# Tuning a minibinder against tail tubular protein A

The target was tail tubular protein A, a tail component of bacteriophages in the family Autographiviridae.

Target sequence: MFSELEIVNHILRTLGESVTPTLETQHPAVQQAIDAMRACSKEFQSRGWWFNKEYNMKLLPDTDGRIRLPDETLSFAVTKCILDGRTPVQKQRFVKRGQYVYDMNLHTNKINTAIWADIVLNIPIEDLPATAGAYLKHWAAETAYLPDDGDTTVYRLIQQDTARAFALLMGDELKSVGANALESPHALNLRMGVNGYGGYSRNPMYPGGGKY

Starting 72-residue minibinder: SEEEEEEEEEEELDEKKKQLKEDLFELKARLEDPDAEITPEVIEDLLKIWDAVKDGDIEEALRLLREFKEKH

Here is the predicted structure of the unmutated complex.
Amino acid sequence: MFSELEIVNHILRTLGESVTPTLETQHPAVQQAIDAMRACSKEFQSRGWWFNKEYNMKLLPDTDGRIRLPDETLSFAVTKCILDGRTPVQKQRFVKRGQYVYDMNLHTNKINTAIWADIVLNIPIEDLPATAGAYLKHWAAETAYLPDDGDTTVYRLIQQDTARAFALLMGDELKSVGANALESPHALNLRMGVNGYGGYSRNPMYPGGGKY
Amino acid sequence: SEEEEEEEEEEELDEKKKQLKEDLFELKARLEDPDAEITPEVIEDLLKIWDAVKDGDIEEALRLLREFKEKH
């Protein structure tokens, strides 16, 4: 587990800047490091990992018939809905518009019924698993670094640290996802396969197979 | 005998899933070795394995893991 302050100070050290005792400062270098850290966190988490993907989450409409996504939502895919009986639900039918689910077929955010979705969430940095926090630490430093003209030696060393941290994170992901996904009824159903839009398999029945 | 073929296919699939879990544990251990060299090619091959596992393509995942072991 890594705190935001630990990661920011790692970035500052990498850039040759003075470290900070607090994130509550207006110092430009600290603000730049915070922005880099938070941008990198959002970007790498958007890919979906074992720690930030929730499966078959039931979402209920409010009194206006709209379904509000969790504020932390990076992406989602509807898995079950009475408006679309396909398995899986028509790809790209439901999208996020503002904080609400929007139906691209009916052109409205008034869904008026429960939906079930797989949701990718933006986990607070201090709640990330150790390998994910370590990856963020190194990758944010790499993205913030500006190598001198013609001198890439330090940059290459930073890249090596990032690559190792990514490999360790991937080892955790593969162990977790391999154990769970191969035994999941959801994965089995997709392979046994009613006509669905599949980023989950390279099934030739789907246009652009795995494109989205 | 179609039921017998389905049972045989399920047993074979279960054995391949078991092998895949063992290979992924081994892969994780190799990546944790402080002497392991993590090159761009290693990263690319890990991403291919990740895609195969997420797709549920057990045969492809096993094939890619064997290749990974031989290359790295």

The site lay mainly along the target's helical stretch from A163 to L182, with R47 and R191 also contributing. The binder faced it with two helices and their connecting loop. All structures and binding effects here were computed, not measured. Each variant was built on and compared with the best design so far, called the reference.

## 1. L20Q+L24K

Predicted affinity following L20Q+L24K turned out much lower. In the binder's first helix, L20 had made no steady target contact, while L24 rested against target L174. The variant could not be placed reliably. Putting a charge on that hydrophobic contact was a plausible cause, though neither change was tried alone.

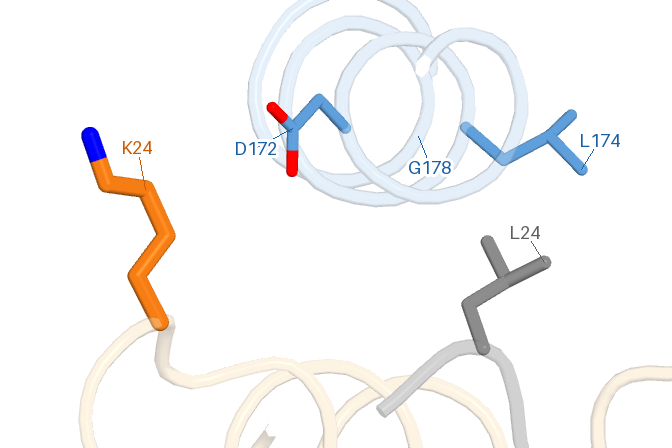
L24K overlaid on the earlier pose near target D172, L174 and G178, with the old side chain gray, the new one orange and target residues blue. Here and below, any dashes link polar atoms that lie close in one sampled model; some don't hold up in repeat predictions, and the text doesn't count them.

## 2. L47T+D55F

If tested, L47T+D55F was expected to finish far behind the reference. In the second helix, binder L47 had leaned on target F166, a contact the smaller, more polar threonine did not hold. Position 55 engaged nothing consistently as either residue, so the added ring apparently offered no compensation.

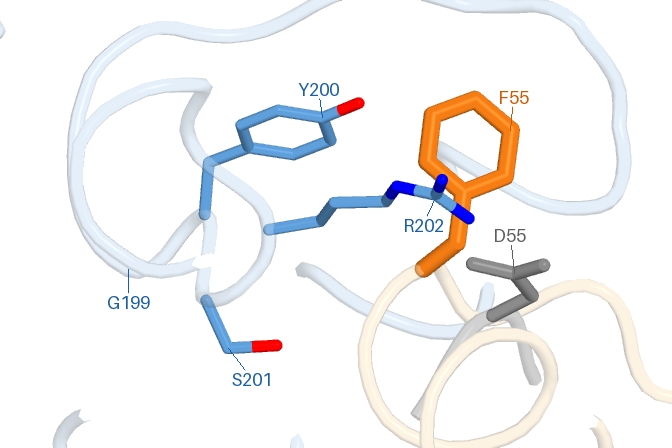
D55F beside target G199, Y200, S201 and R202.

## 3. K21Q+W50A

Against the reference, K21Q+W50A was predicted to make a much poorer binder. W50, in the binder's second helix, had covered target R47, W49, M170, E173 and L174 and hydrogen-bonded to E173. Alanine only grazed that patch, and the binder moved. Its first-helix Q21 reached target L182, which probably could not offset so much lost surface.

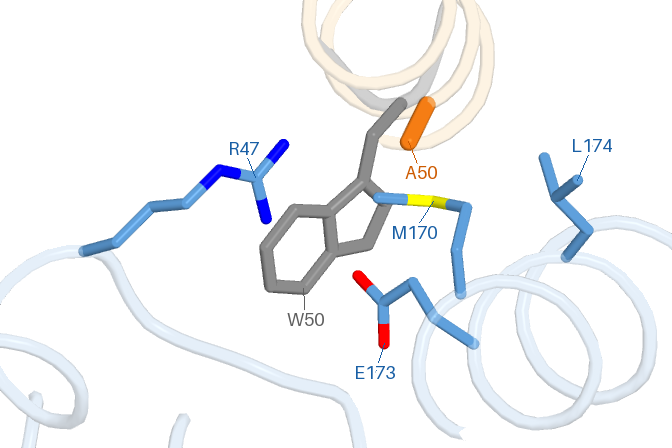
W50A near target R47, M170, E173 and L174, with the old binder overlaid on the new pose.

## 4. D33F+L46Y

The binder bearing D33F+L46Y was modelled to engage the target far less tightly, and had no dependable placement. Its loop residue D33 had only brushed target R164, but L46 in the second helix had nestled against target A167 and M170. Tyrosine may have been too bulky there, although D33F could also have contributed.

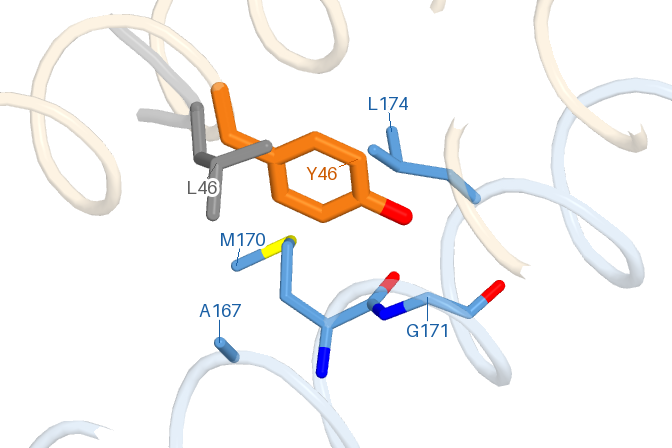
L46Y overlaid on the earlier pose near target A167, M170, G171 and L174.

## 5. K28T

With K28T in place, the binder underperformed the reference in the prediction. Its first-helix K28 had lain along target G171 and K175 and formed a salt bridge with D172. Threonine kept the packing but lost the bridge. The binder repositioned and formed new salt bridges to target K175 and R47, which apparently did not repay the loss.

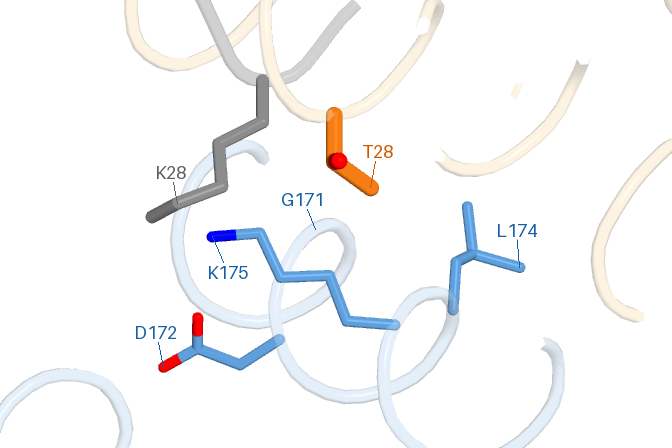
K28T among target G171, D172, L174 and K175.

## 6. I43F+L46I

The computed effect of I43F+L46I on binding was strongly negative. In the second helix, binder F43 still touched target A163 and F166, but I46 lost leucine's hold on target A167 and M170. The binder shifted, breaking its K28 bridge to target D172. Both changes were hydrophobic, suggesting that shape mattered here.

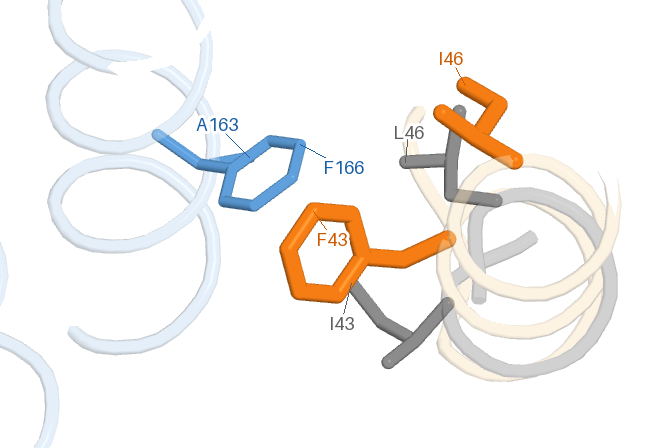
I43F+L46I near target A163 and F166, with the old binder overlaid on the new pose.

## 7. F25E

Predicted affinity following F25E turned out higher, and this variant became the reference. Position 25 in the binder's first helix lay against target K175 both before and after. Glutamate plausibly suited that positive neighbor better than an aromatic ring, though no salt bridge appeared. Binder K17 also gained contact with target L188.

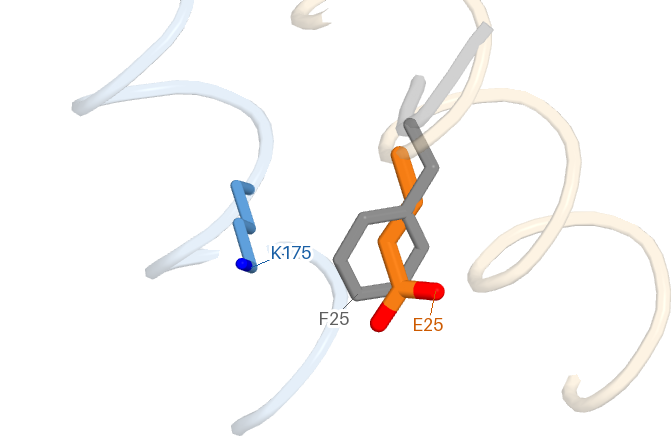
F25E beside target K175.

## 8. K17Y+W50L

In a test, K17Y+W50L would be expected to trail the new reference badly. Binder position 17, in the first helix, traded target L182 and L188 for A181. Binder L50 retained target W49, M170 and E173 but lost R47, L174 and the hydrogen bond. Leucine may have been an incomplete substitute for tryptophan, but the two changes could not be separated.

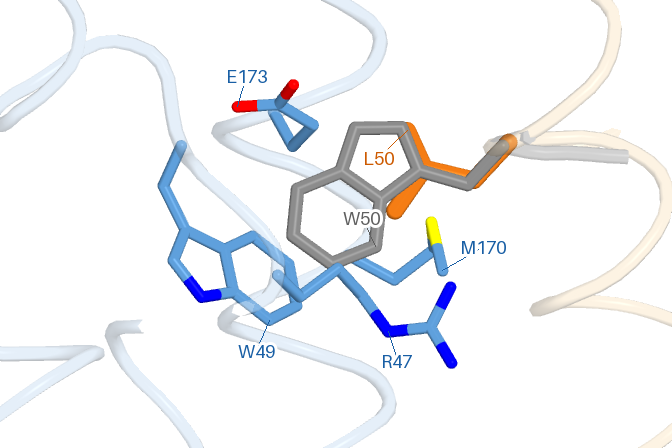
W50L near target R47, W49, M170 and E173, with the old binder overlaid on the new pose.

## 9. L27M+I43F

Relative to the reference, L27M+I43F was predicted to leave a much weaker binder, and no trustworthy pose emerged. Binder L27, in the first helix, had only skimmed target L174, while I43 had sat against target F166. A second setback involving I43F cast suspicion on the larger ring without isolating it.

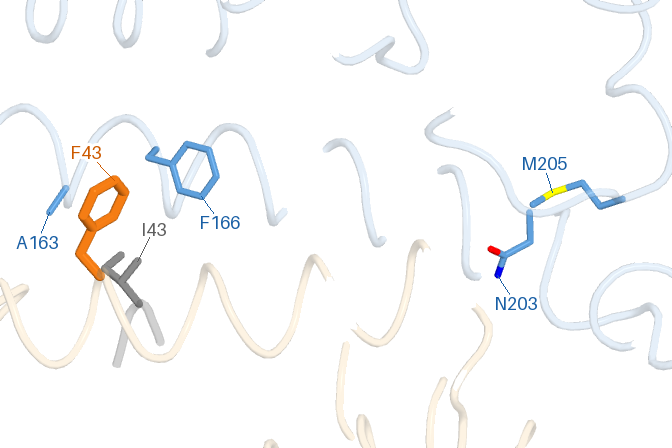
I43F near target A163, F166, N203 and M205.

## 10. K28E

The binder carrying K28E was predicted to hold the target far less tightly than the reference. Glutamate kept contact with target G171 and K175, even forming a salt bridge with the latter. However, it turned the attraction to target D172 into a meeting of negative charges. Together with K28T, this suggested that pairing with D172 mattered.

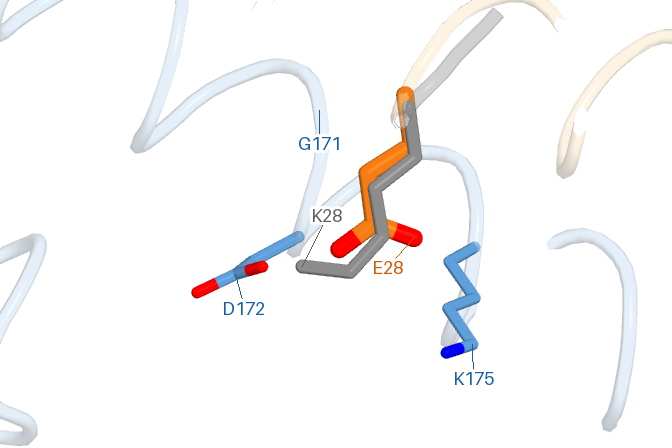
K28E beside target G171, D172 and K175.

## 11. I43M

With I43M, the modelled binder fell well short of the reference. Methionine still touched target F166, but the binder moved and its L46 lost target M170. Isoleucine's compact, branched shape may have seated the second helix in a way that a longer, flexible chain could not.

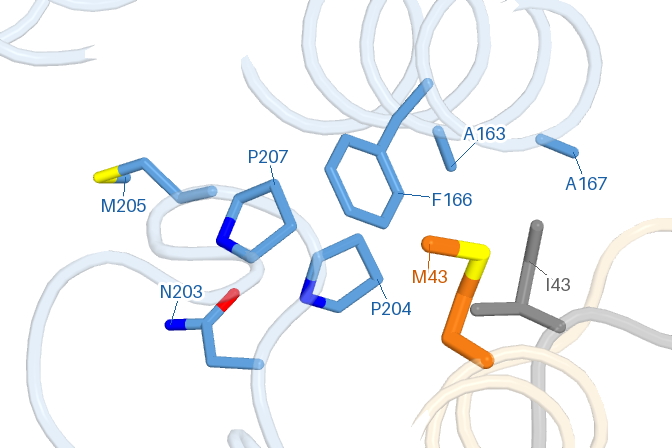
I43M near target A163, F166, A167 and the N203 to P207 region.

## 12. K28R+D33S

The predicted effect of K28R+D33S was a large loss of binding. Binder R28 preserved the bridge to target D172 while exchanging contact with K175 for L168. In the binder's loop, S33 kept the backbone hydrogen bond that D33 made to target R164 in this reference. Binder K17 lost target L188, but the contacts did not explain so large a drop.

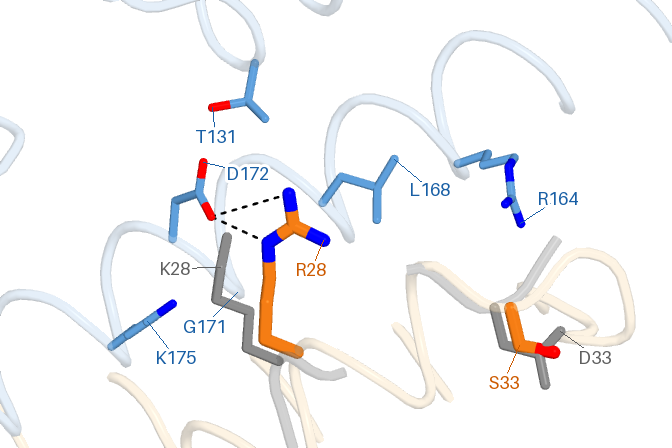
K28R+D33S near target R164, L168, G171, D172 and K175.

## 13. L47A+K54R

Computed affinity after L47A+K54R came out far lower. Binder position 47 gave up target F166 and touched P204 instead. Further along the second helix, R54 reached target L190 and R191, which lysine had hardly approached in the reference, but sat near the positive charges of target K53 and R191. Lost packing, repulsion or both could have been responsible.

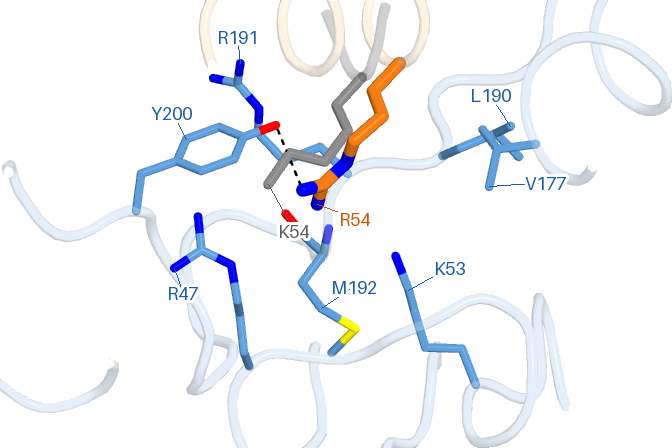
K54R near target R47, K53, L190 and R191.

## 14. L24Y

If tested, L24Y was expected to land far behind the reference. Binder L24 had fitted against target L174, whereas the tyrosine variant had no reliable pose. Considering L24K too, this spot seemed to prefer a moderately sized aliphatic side chain to a long charged or bulky aromatic one.

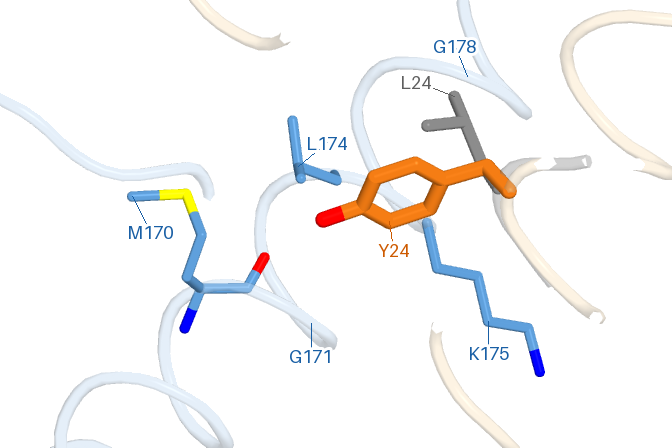
L24Y overlaid on the earlier pose near target M170, G171, L174, K175 and G178.

## 15. I43L

Compared with the reference, I43L was predicted to give a much poorer binder. Leucine touched target A163 instead of F166, and the binder settled differently. Since leucine and isoleucine are isomers, the likely issue was the position of the branch, consistent with the methionine and phenylalanine results.

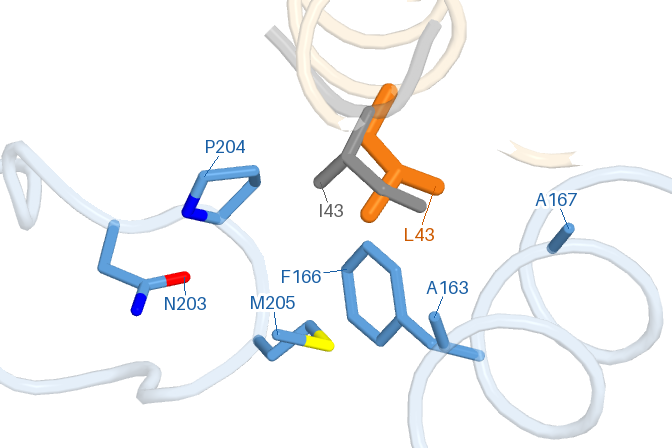
I43L near target A163, F166, A167 and N203 to M205.

## 16. E32R

The binder with E32R was modelled to grip the target far less tightly. At this first-helix position, arginine kept contact with target L168 and replaced an unfavorable charge pairing with a salt bridge to target D172. Meanwhile, binder K28 ended up near the similarly charged target K175, and binder K17 lost target L188. Crowded positive charge might have contributed, but the contacts gave no clear explanation.

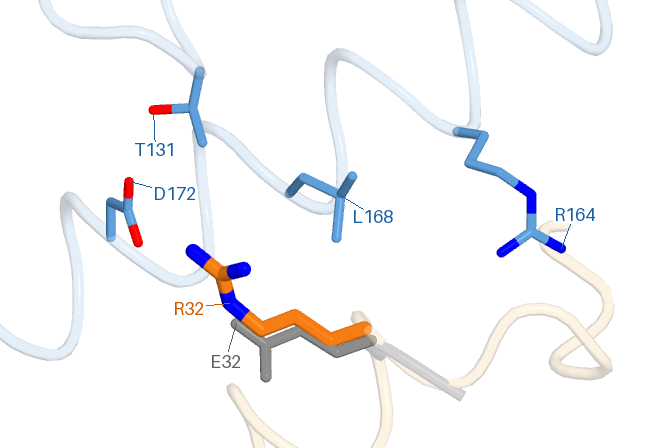
E32R near target T131, R164, L168 and D172.

## 17. A36L+W50E

With A36L+W50E in place, the binder outperformed the reference in the prediction and replaced it. Its loop residue L36 made a backbone hydrogen bond to target R164, while D33 lost its own. Binder E50 kept contact with target M170 and L174 and formed a salt bridge with R47, despite lying near the negative E173.

The binder also shifted, pairing its D51 with target R191 and its K54 with target E173. This charge network may have replaced tryptophan's contribution as alanine and leucine could not, but neither change could be credited alone.

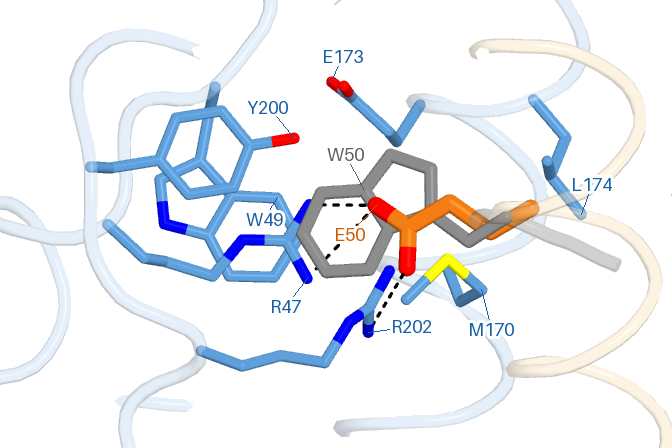
W50E near target R47, W49, M170, E173 and L174.

## 18. I38D

The modelled effect of I38D on binding was sharply negative. Binder loop residue I38 had covered target A163, R164 and A167. Aspartate gained a salt bridge to R164 but lost A167. As the binder moved, its L36 hydrogen bond and D51 salt bridge disappeared, suggesting that isoleucine had helped anchor the whole arrangement.

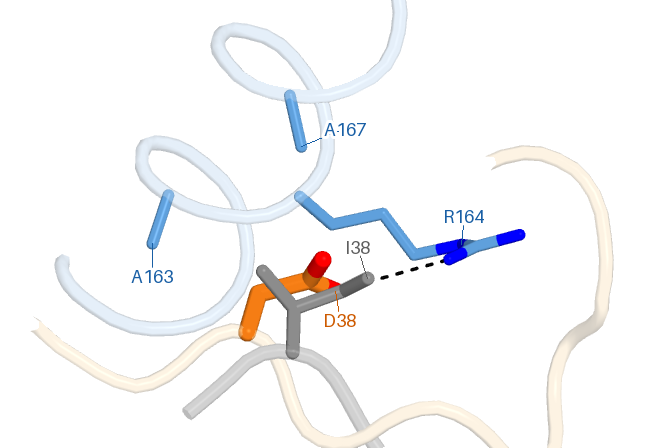
I38D beside target A163, R164 and A167.

## The resulting design

The best design was variant 17, carrying F25E+A36L+W50E. It was predicted to bind better than the starting design, with a confidently modelled interface.

Final sequence: SEEEEEEEEEEELDEKKKQLKEDLEELKARLEDPDLEITPEVIEDLLKIEDAVKDGDIEEALRLLREFKEKH

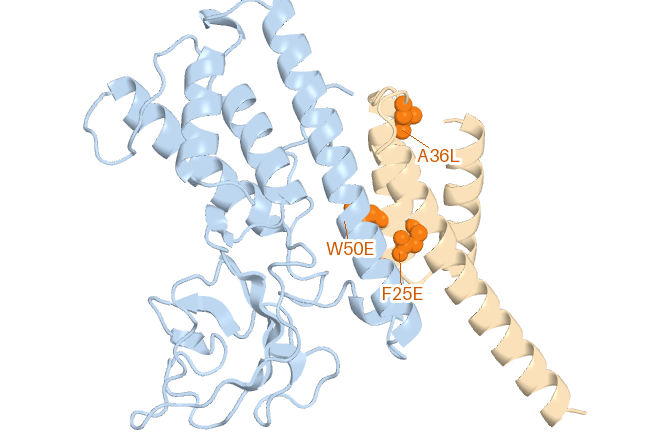
The final complex, with the target pale blue, the binder pale orange and side chains differing from the start as orange spheres.

## What this target wanted from a binder

The predictions favored closely fitted aliphatic side chains along the target helix: binder L24 against L174, I38 across A163, R164 and A167, and I43 against F166. They also supported keeping binder L46 against target A167 and M170, and L47 against F166, though those positions were only changed alongside others.

Around that core, they favored binder K28 paired with target D172, E25 beside target K175, and a backbone hydrogen bond from the loop to target R164. Binder E50, introduced together with L36, paired with target R47, while binder K54 met target E173 and binder D51 and D55 met target R191.

They argued against aromatics at binder positions 24, 43 and 46, even conservative swaps at 43, and removing the positive charge at 28. A new salt bridge was not enough by itself: K28E, E32R and I38D each made one, and each was predicted to bind much more weakly.